Nanobody variants against a Streptomyces copper-binding protein

The starting design was a 119-residue nanobody set against the helices and C-terminal tail of its target, a four-helix bundle copper-binding protein from Streptomyces. All structures and binding outcomes described here were computed rather than measured.

Target sequence: MLQTRELFDSLASRADHLDNQILAATADALSQCEQAVTACATGMLAEKEADELRVAINRDLDCADVASATRRVLTRGTDADHRLLTTQLEACTLACERSHELCSQHARHHEHCRLCSQATERAITACHKVLQALRP

Starting design: EVQLVESGGGLVKPGGSLRLSCAASGFAVSENTMFWFRQAPGKEREFVSAIYRYKTTPYADSVKGRFTISRDNAKNSLYLQMNSLRAEDTAVYYCVTDRWLGDERISYWGQGTLVTVSS

This is the structural model for those sequences.
């Protein structure tokens, strides 16, 4: 089984000097978040009240796209001043928070919303650790 | 012009409570990540808590469960409710935000407010 840490350890250099364990954990959290929000959007589309869930569904889909892009930018890490990575992590935090807000409101009634709420929260926490490490 | 002004520091006994305030001007607290940092005598500045634009509020392990960060967007203010204070919480507390100025990321710090926890 490929371990995410091994991918980061295999890279010759990164301009950002970030801890590979933090990077790997963040990449994993973002991948899990993408999967959870995609499944949650699918689950919400199957509900009788799907019309009432349209905003939550859209937020989940936005979160999936942004989390995926953020994981890729995180893996590359070639921007020496970290502006792209910092800005992308902030956007990812926003997208995850917007998904989390609505999923948590429905968590008691839909298991896919409960799982989505947990995954978005973990992604936000992981992004915070990288953002703190990138502070000037 | 960005300004951050902390208030509410003082002397308090162990186990007591204190609420710090930070009045912000020149930017909206609702649109920026806001931080509390502290610096104890003879030590480096350390992270206490942050509040992200939408709700995420991470805390340093040493203050989890005792401190609560919040904001009031209408008053453009940031708050730190500190409960169950201990001697090791004695420090100058700073309100902080990071903003981009051109291609540079600039940290803006208030002047700080002193919290002393002593018998």
């Amino acid at each position: 089984m490929l371990q995410t840490r091994e991918l980061f350890d295999s890279l010759a250099s990164r301009a950002d000097h970030l801890d590979n364990q933090i990077l790997a954990a963040t990449a994993d959290a973002l991948s899990q978040c993408e999967q959870a929000v995609t499944a949650c959007a699918t689950g919400m589309l199957a509900e009788k009240e799907a019309d009432e869930l349209r905003v939550a569904i859209n937020r989940d889909l936005d979160c999936a796209d942004v989390a995926s892009a953020t994981r890729r930018v995180l893996t590359r890490g070639t921007d020496a001043d970290h502006r792209l990575l910092t800005t992308q992590l902030e956007a990812c935090t926003l997208a995850c928070e917007r998904s989390h807000e609505l999923c948590s409101q429905h968590a008691r009634h839909h298991e896919h919303c409960r799982l989505c709420s947990q995954a978005t929260e973990r992604a936000i926490t992981a992004c915070h650790k990288v953002l703190q490490a990138l502070r000037p | 012009e960005v300004q951050l002004v902390e208030s509410g520091g003082g002397l308090v006994k162990p186990g007591g409570s204190l609420r710090l305030s930070c009045a912000a001007s020149g930017f909206a607290v609702s649109e920026n990540t806001m931080f509390w940092f502290r610096q104890a005598p003879g030590k480096e500045r350390e992270f206490v808590s942050a509040i992200y634009r939408y709700k995420t509020t991470p805390y340093a392990d040493s203050v989890k469960g005792r401190f609560t960060i919040s904001r009031d967007n209408a008053k453009n203010s940031l708050y730190l409710q500190m409960n169950s204070l201990r001697a090791e919480d004695t420090a100058v507390y700073y309100c902080v935000t990071d903003r981009w100025l051109g291609d540079e990321r600039i940290s803006y710090w208030g002047q700080g407010t002193l919290v002393t926890v002593s018998s």

Residues are numbered sequentially along each chain, without an antibody numbering scheme. In the binder's CDR2 loop, Y52, Y54, T56 and P58 covered a helical patch formed by target T93, L94, E97, R98, I124 and H128. From the framework, F47 lay against target H128 and Q132, and F37 against target R135. In CDR3, W100 rested on target R83 and T86, while D98, D103 and R105 formed salt bridges with target R135, R83 and E90, respectively.

Step 1. Judged against the starting design, E104R conferred improved predicted binding. Neither side chain at this CDR3 position kept a steady contact with the target, so the charge reversal presumably acted indirectly. The pose shifted, bringing binder Y54, T56 and D98 against target E90, T93 and P136, respectively. Binder F47 left target H128, and binder Y52 lost its hydrogen bond to that histidine and its contact with target T93. This variant became the running best.

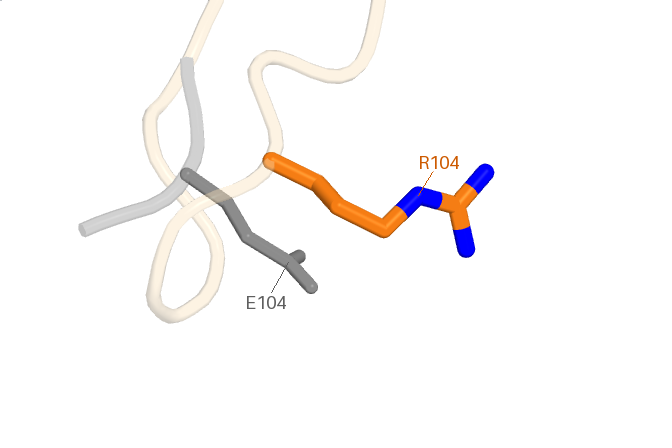
E104R, with the old side chain gray and the new one orange; target residues, blue in close-ups, are too distant to appear here. In every panel, a dashed line is a polar contact in that particular model; the discussion ignores those that don't recur across predictions.

Step 2. The binder bearing F35Q, V96Y and R105T was predicted to underperform the running best by a wide margin. Binder F35, in CDR1, had lain against target R135, which binder V96 only grazed, and binder R105 had rested on target P136. The variant could not be placed reliably. Lost packing around the target's tail may have mattered, but no single change could be blamed.

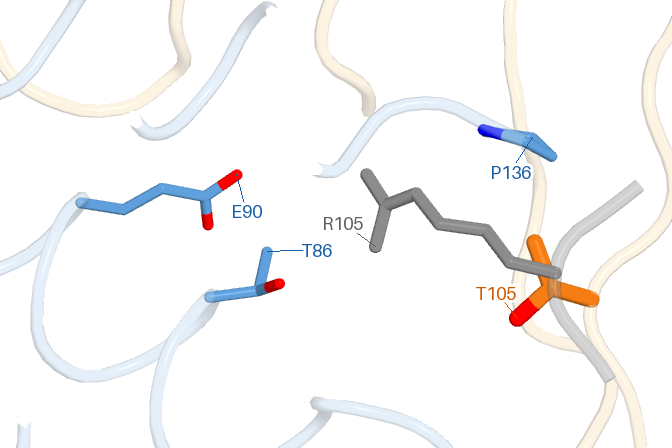
R105T laid onto the earlier pose, with target T86, E90 and P136.

Step 3. With K55G, P58F and R105L, the modelled complex was about as tight as with the running best. Binder position 55 made no lasting contact either way. The larger F58 kept target H128 and also reached T125, while binder L105 sat on target P136 as arginine had. The added contact brought no net benefit in this combination, and the changes were dropped.

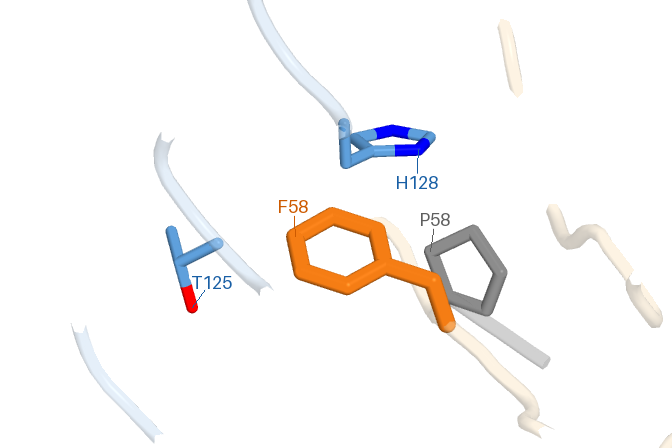
P58F beside target T125 and H128.

Step 4. P58H weakened predicted binding. Histidine at this CDR2 position lay against target H128, as proline had, and binder F47 and Y52 regained their packing and hydrogen bond, respectively, with that residue. These contacts did not explain the decline, and the running best stood.

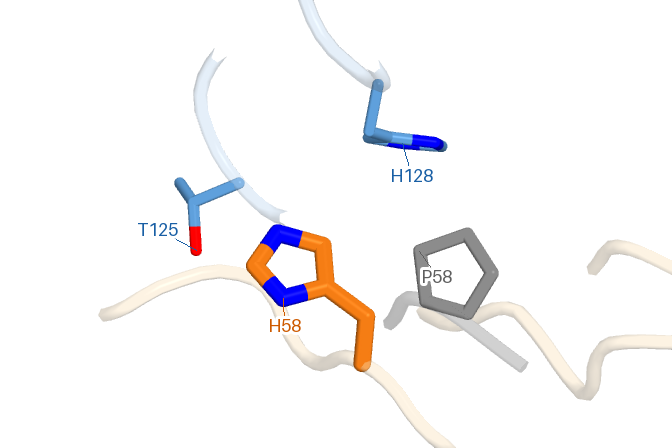
P58H beside target T125 and H128.

Step 5. Once Y52L was in the sequence, expected affinity was lower. The CDR2 tyrosine had spanned target E90, H128 and L131 and hydrogen-bonded to Q132, whereas leucine only brushed target T93 and H128. Binder Y54 and T56 also lost contacts. Leucine probably lacked the reach and the hydroxyl to bridge these helices, and tyrosine stayed.

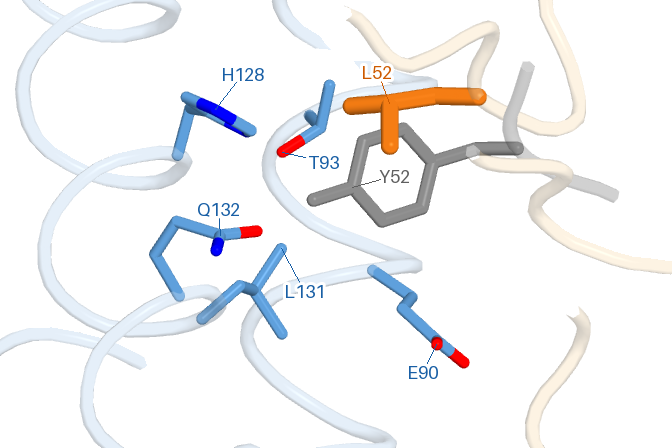
Y52L with target E90, T93, H128, L131 and Q132.

Step 6. When the binder acquired D98W, the complex was predicted to be far less stable. The CDR3 aspartate had formed a salt bridge with target R135 and touched P136, and with tryptophan no dependable pose emerged. A bulky neutral ring cannot replace that charge pairing and may also have crowded the tail. The change was discarded.

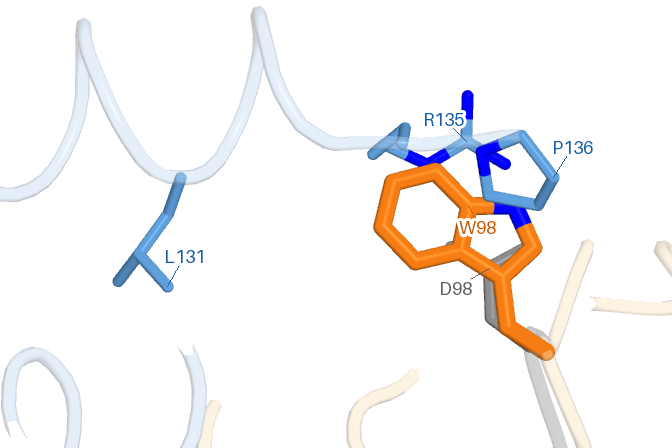
D98W laid onto the earlier pose, with target L131, R135 and P136.

Step 7. Judged against the running best, T33V, R53T and S107M conferred greatly diminished predicted binding. Binder T33 and R53 had only skimmed target E90, while S107 in CDR3 had hydrogen-bonded to target R135. The variant's placement was uncertain, and it was set aside. Methionine lacks serine's hydroxyl, which suggested one cause, although the other changes could have contributed.

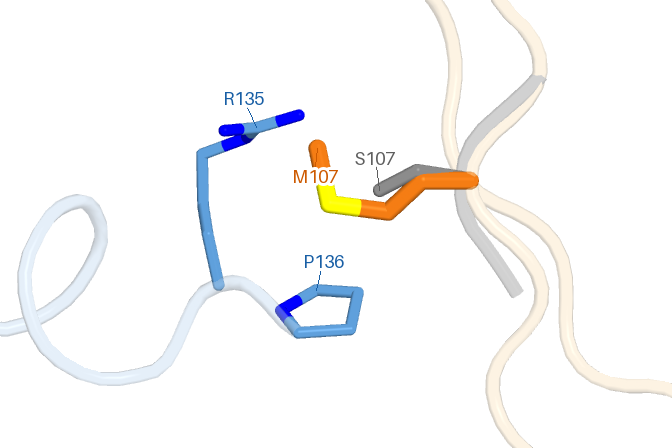
S107M laid onto the earlier pose, with target R135 and P136.

Step 8. The binder bearing F35Y, D98P and R105Y fell far below the running best in the predictions. All three original residues had met target R135 or P136, and no convincing arrangement was found without them. Proline removed the charge at binder position 98 and may have distorted CDR3, but its effect was not isolated. None of the changes was kept.

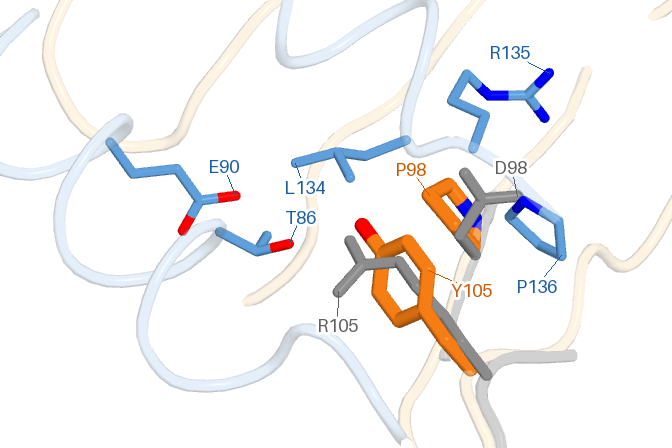
R105Y and D98P laid onto the earlier pose, with target T86, E90, L134, R135 and P136.

Step 9. The complex formed with the R105K binder was predicted to be looser than with the running best. Lysine preserved both the positive charge and the contact with target P136, so the contacts left the loss unexplained. Arginine's broader, flatter end group may have fitted better, and it was retained.

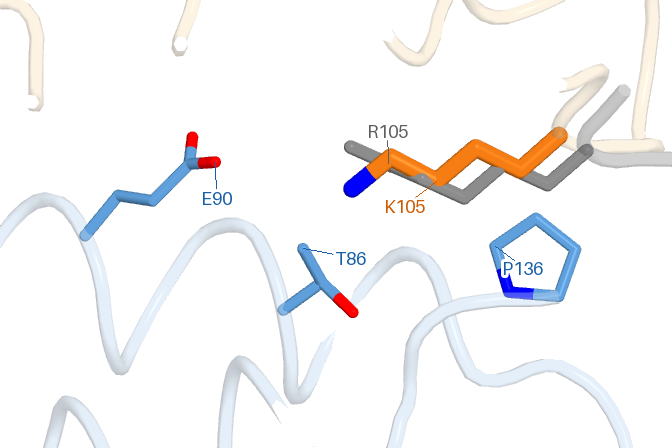
R105K with target T86, E90 and P136.

Step 10. Together, T33S, Y54F and P58S strengthened predicted binding. In CDR1, S33 hydrogen-bonded to target E90, which threonine had hardly reached. Binder F54 kept target E90 and L94 and added A91, a partly nonpolar patch that plausibly suited a ring without a hydroxyl. Binder S58 stayed on target H128, and binder T56 gained hydrogen bonds to target T93 and H128. The credit could not be divided, and all three changes entered the running best.

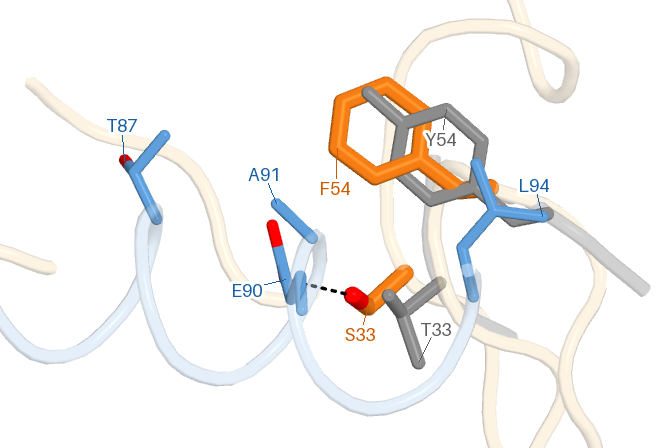
Y54F and T33S with target T87, E90, A91 and L94.

Step 11. Once Y52S, F54N and D103R were in the sequence, computed affinity was much lower. Binder Y52 had engaged target H128, L131 and Q132, and binder F54 had covered target E90, A91 and L94. Binder D103 had sat near the like-charged target D81. The variant had no trustworthy pose and was dropped. Losing two aromatic rings probably outweighed any relief of charge repulsion.

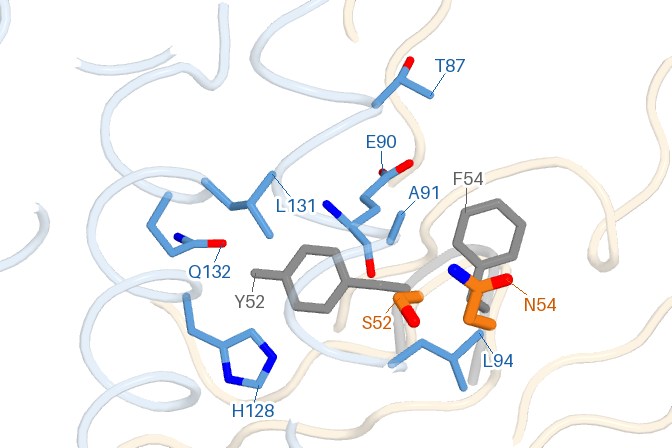
F54N and Y52S laid onto the earlier pose, with target residues including E90, A91, L94, H128 and Q132.

Step 12. When the binder acquired S107R, the modelled complex became much less stable. Serine had hydrogen-bonded to target R135, and the variant could not be positioned with confidence. A long, positive side chain may have crowded or repelled that arginine. A need for a small polar residue would also fit step 7, and serine remained.

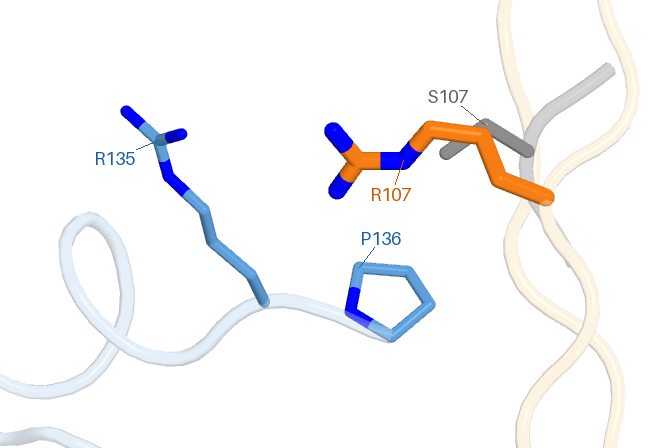
S107R with target R135 and P136.

Step 13. Judged against the running best, F35S, D98E and R105Y conferred sharply diminished predicted binding. The binder residues holding target R135 and P136 were again replaced together, and no reliable pose resulted. Glutamate kept the negative charge at position 98, so that charge alone was insufficient in this combination. The running best was unchanged.

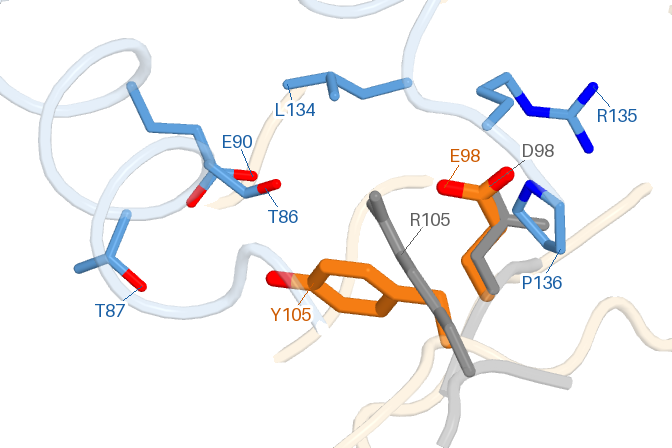
R105Y and D98E laid onto the earlier pose, with target residues including E90, L134, R135 and P136.

Step 14. The binder bearing S58H was predicted to outperform the running best. Histidine, like serine, lay against target H128. Binder F47 returned to that residue, and binder Y52 traded packing on it for a hydrogen bond. Binder R53 gained a hydrogen bond to target T87, while binder T56 lost those from step 10. Because histidine had fared worse than proline in step 4, its value apparently depended on the residue it replaced or on the changes at binder positions 33 and 54. It was carried forward.

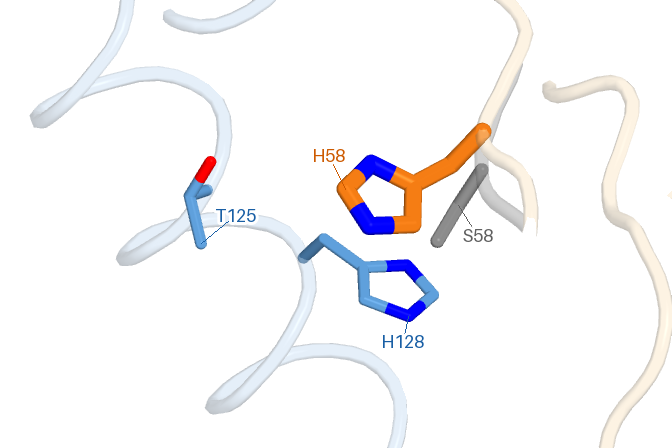
S58H beside target T125 and H128.

Step 15. K55G strengthened predicted binding. Neither residue made a persistent contact with the target, but their CDR2 neighbours adjusted. Binder R53 settled against target E90, and binder T56 left target L94 and hydrogen-bonded to target T93 and E97. Glycine's backbone freedom may have let the loop seat better, a benefit that was absent or masked in the different sequence of step 3. The change was kept.

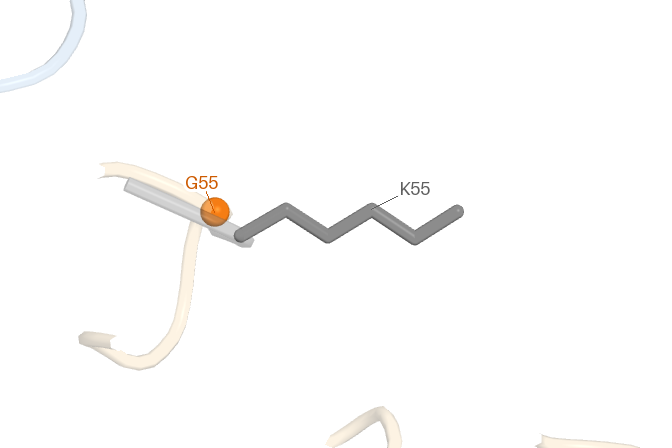
K55G, with no target residue near enough to be drawn.

The best design overall was that of step 15. It carried T33S, Y54F, K55G, P58H and E104R relative to the start, and was predicted to bind far better, with a confidently modelled interface.

Final design: EVQLVESGGGLVKPGGSLRLSCAASGFAVSENSMFWFRQAPGKEREFVSAIYRFGTTHYADSVKGRFTISRDNAKNSLYLQMNSLRAEDTAVYYCVTDRWLGDRRISYWGQGTLVTVSS

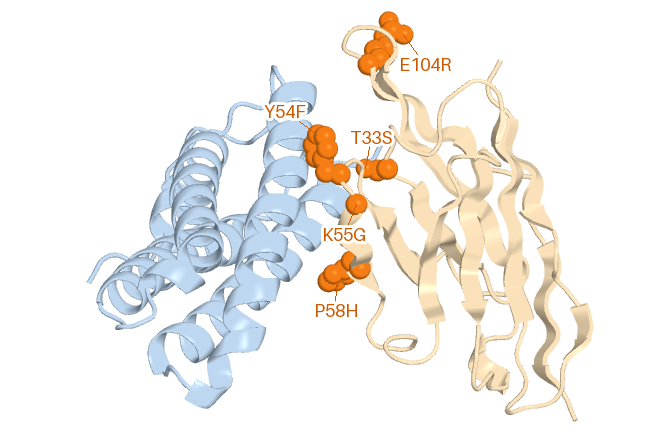
The final complex, with the target pale blue, the binder pale orange and the side chains that differ from the start as orange spheres.

Taken together, the predictions favored a binder that held both the target's tail and its helical face. Around target R135 and P136, they favored aromatic F35 and F37, acidic D98, a small polar S107 and arginine over lysine at binder position 105. On the helices, they favored binder Y52 reaching target H128, L131 and Q132, a nonpolar ring at 54 over target A91 and L94, and polar S33, R53 and T56 facing target T87, E90, T93 and E97. Binder G55 and R104 appeared to help indirectly, and H58 helped only in the later sequence. The changes to avoid were bulky residues at binder positions 98 or 107, loss of the ring at 52, and replacement of several tail contacts at once.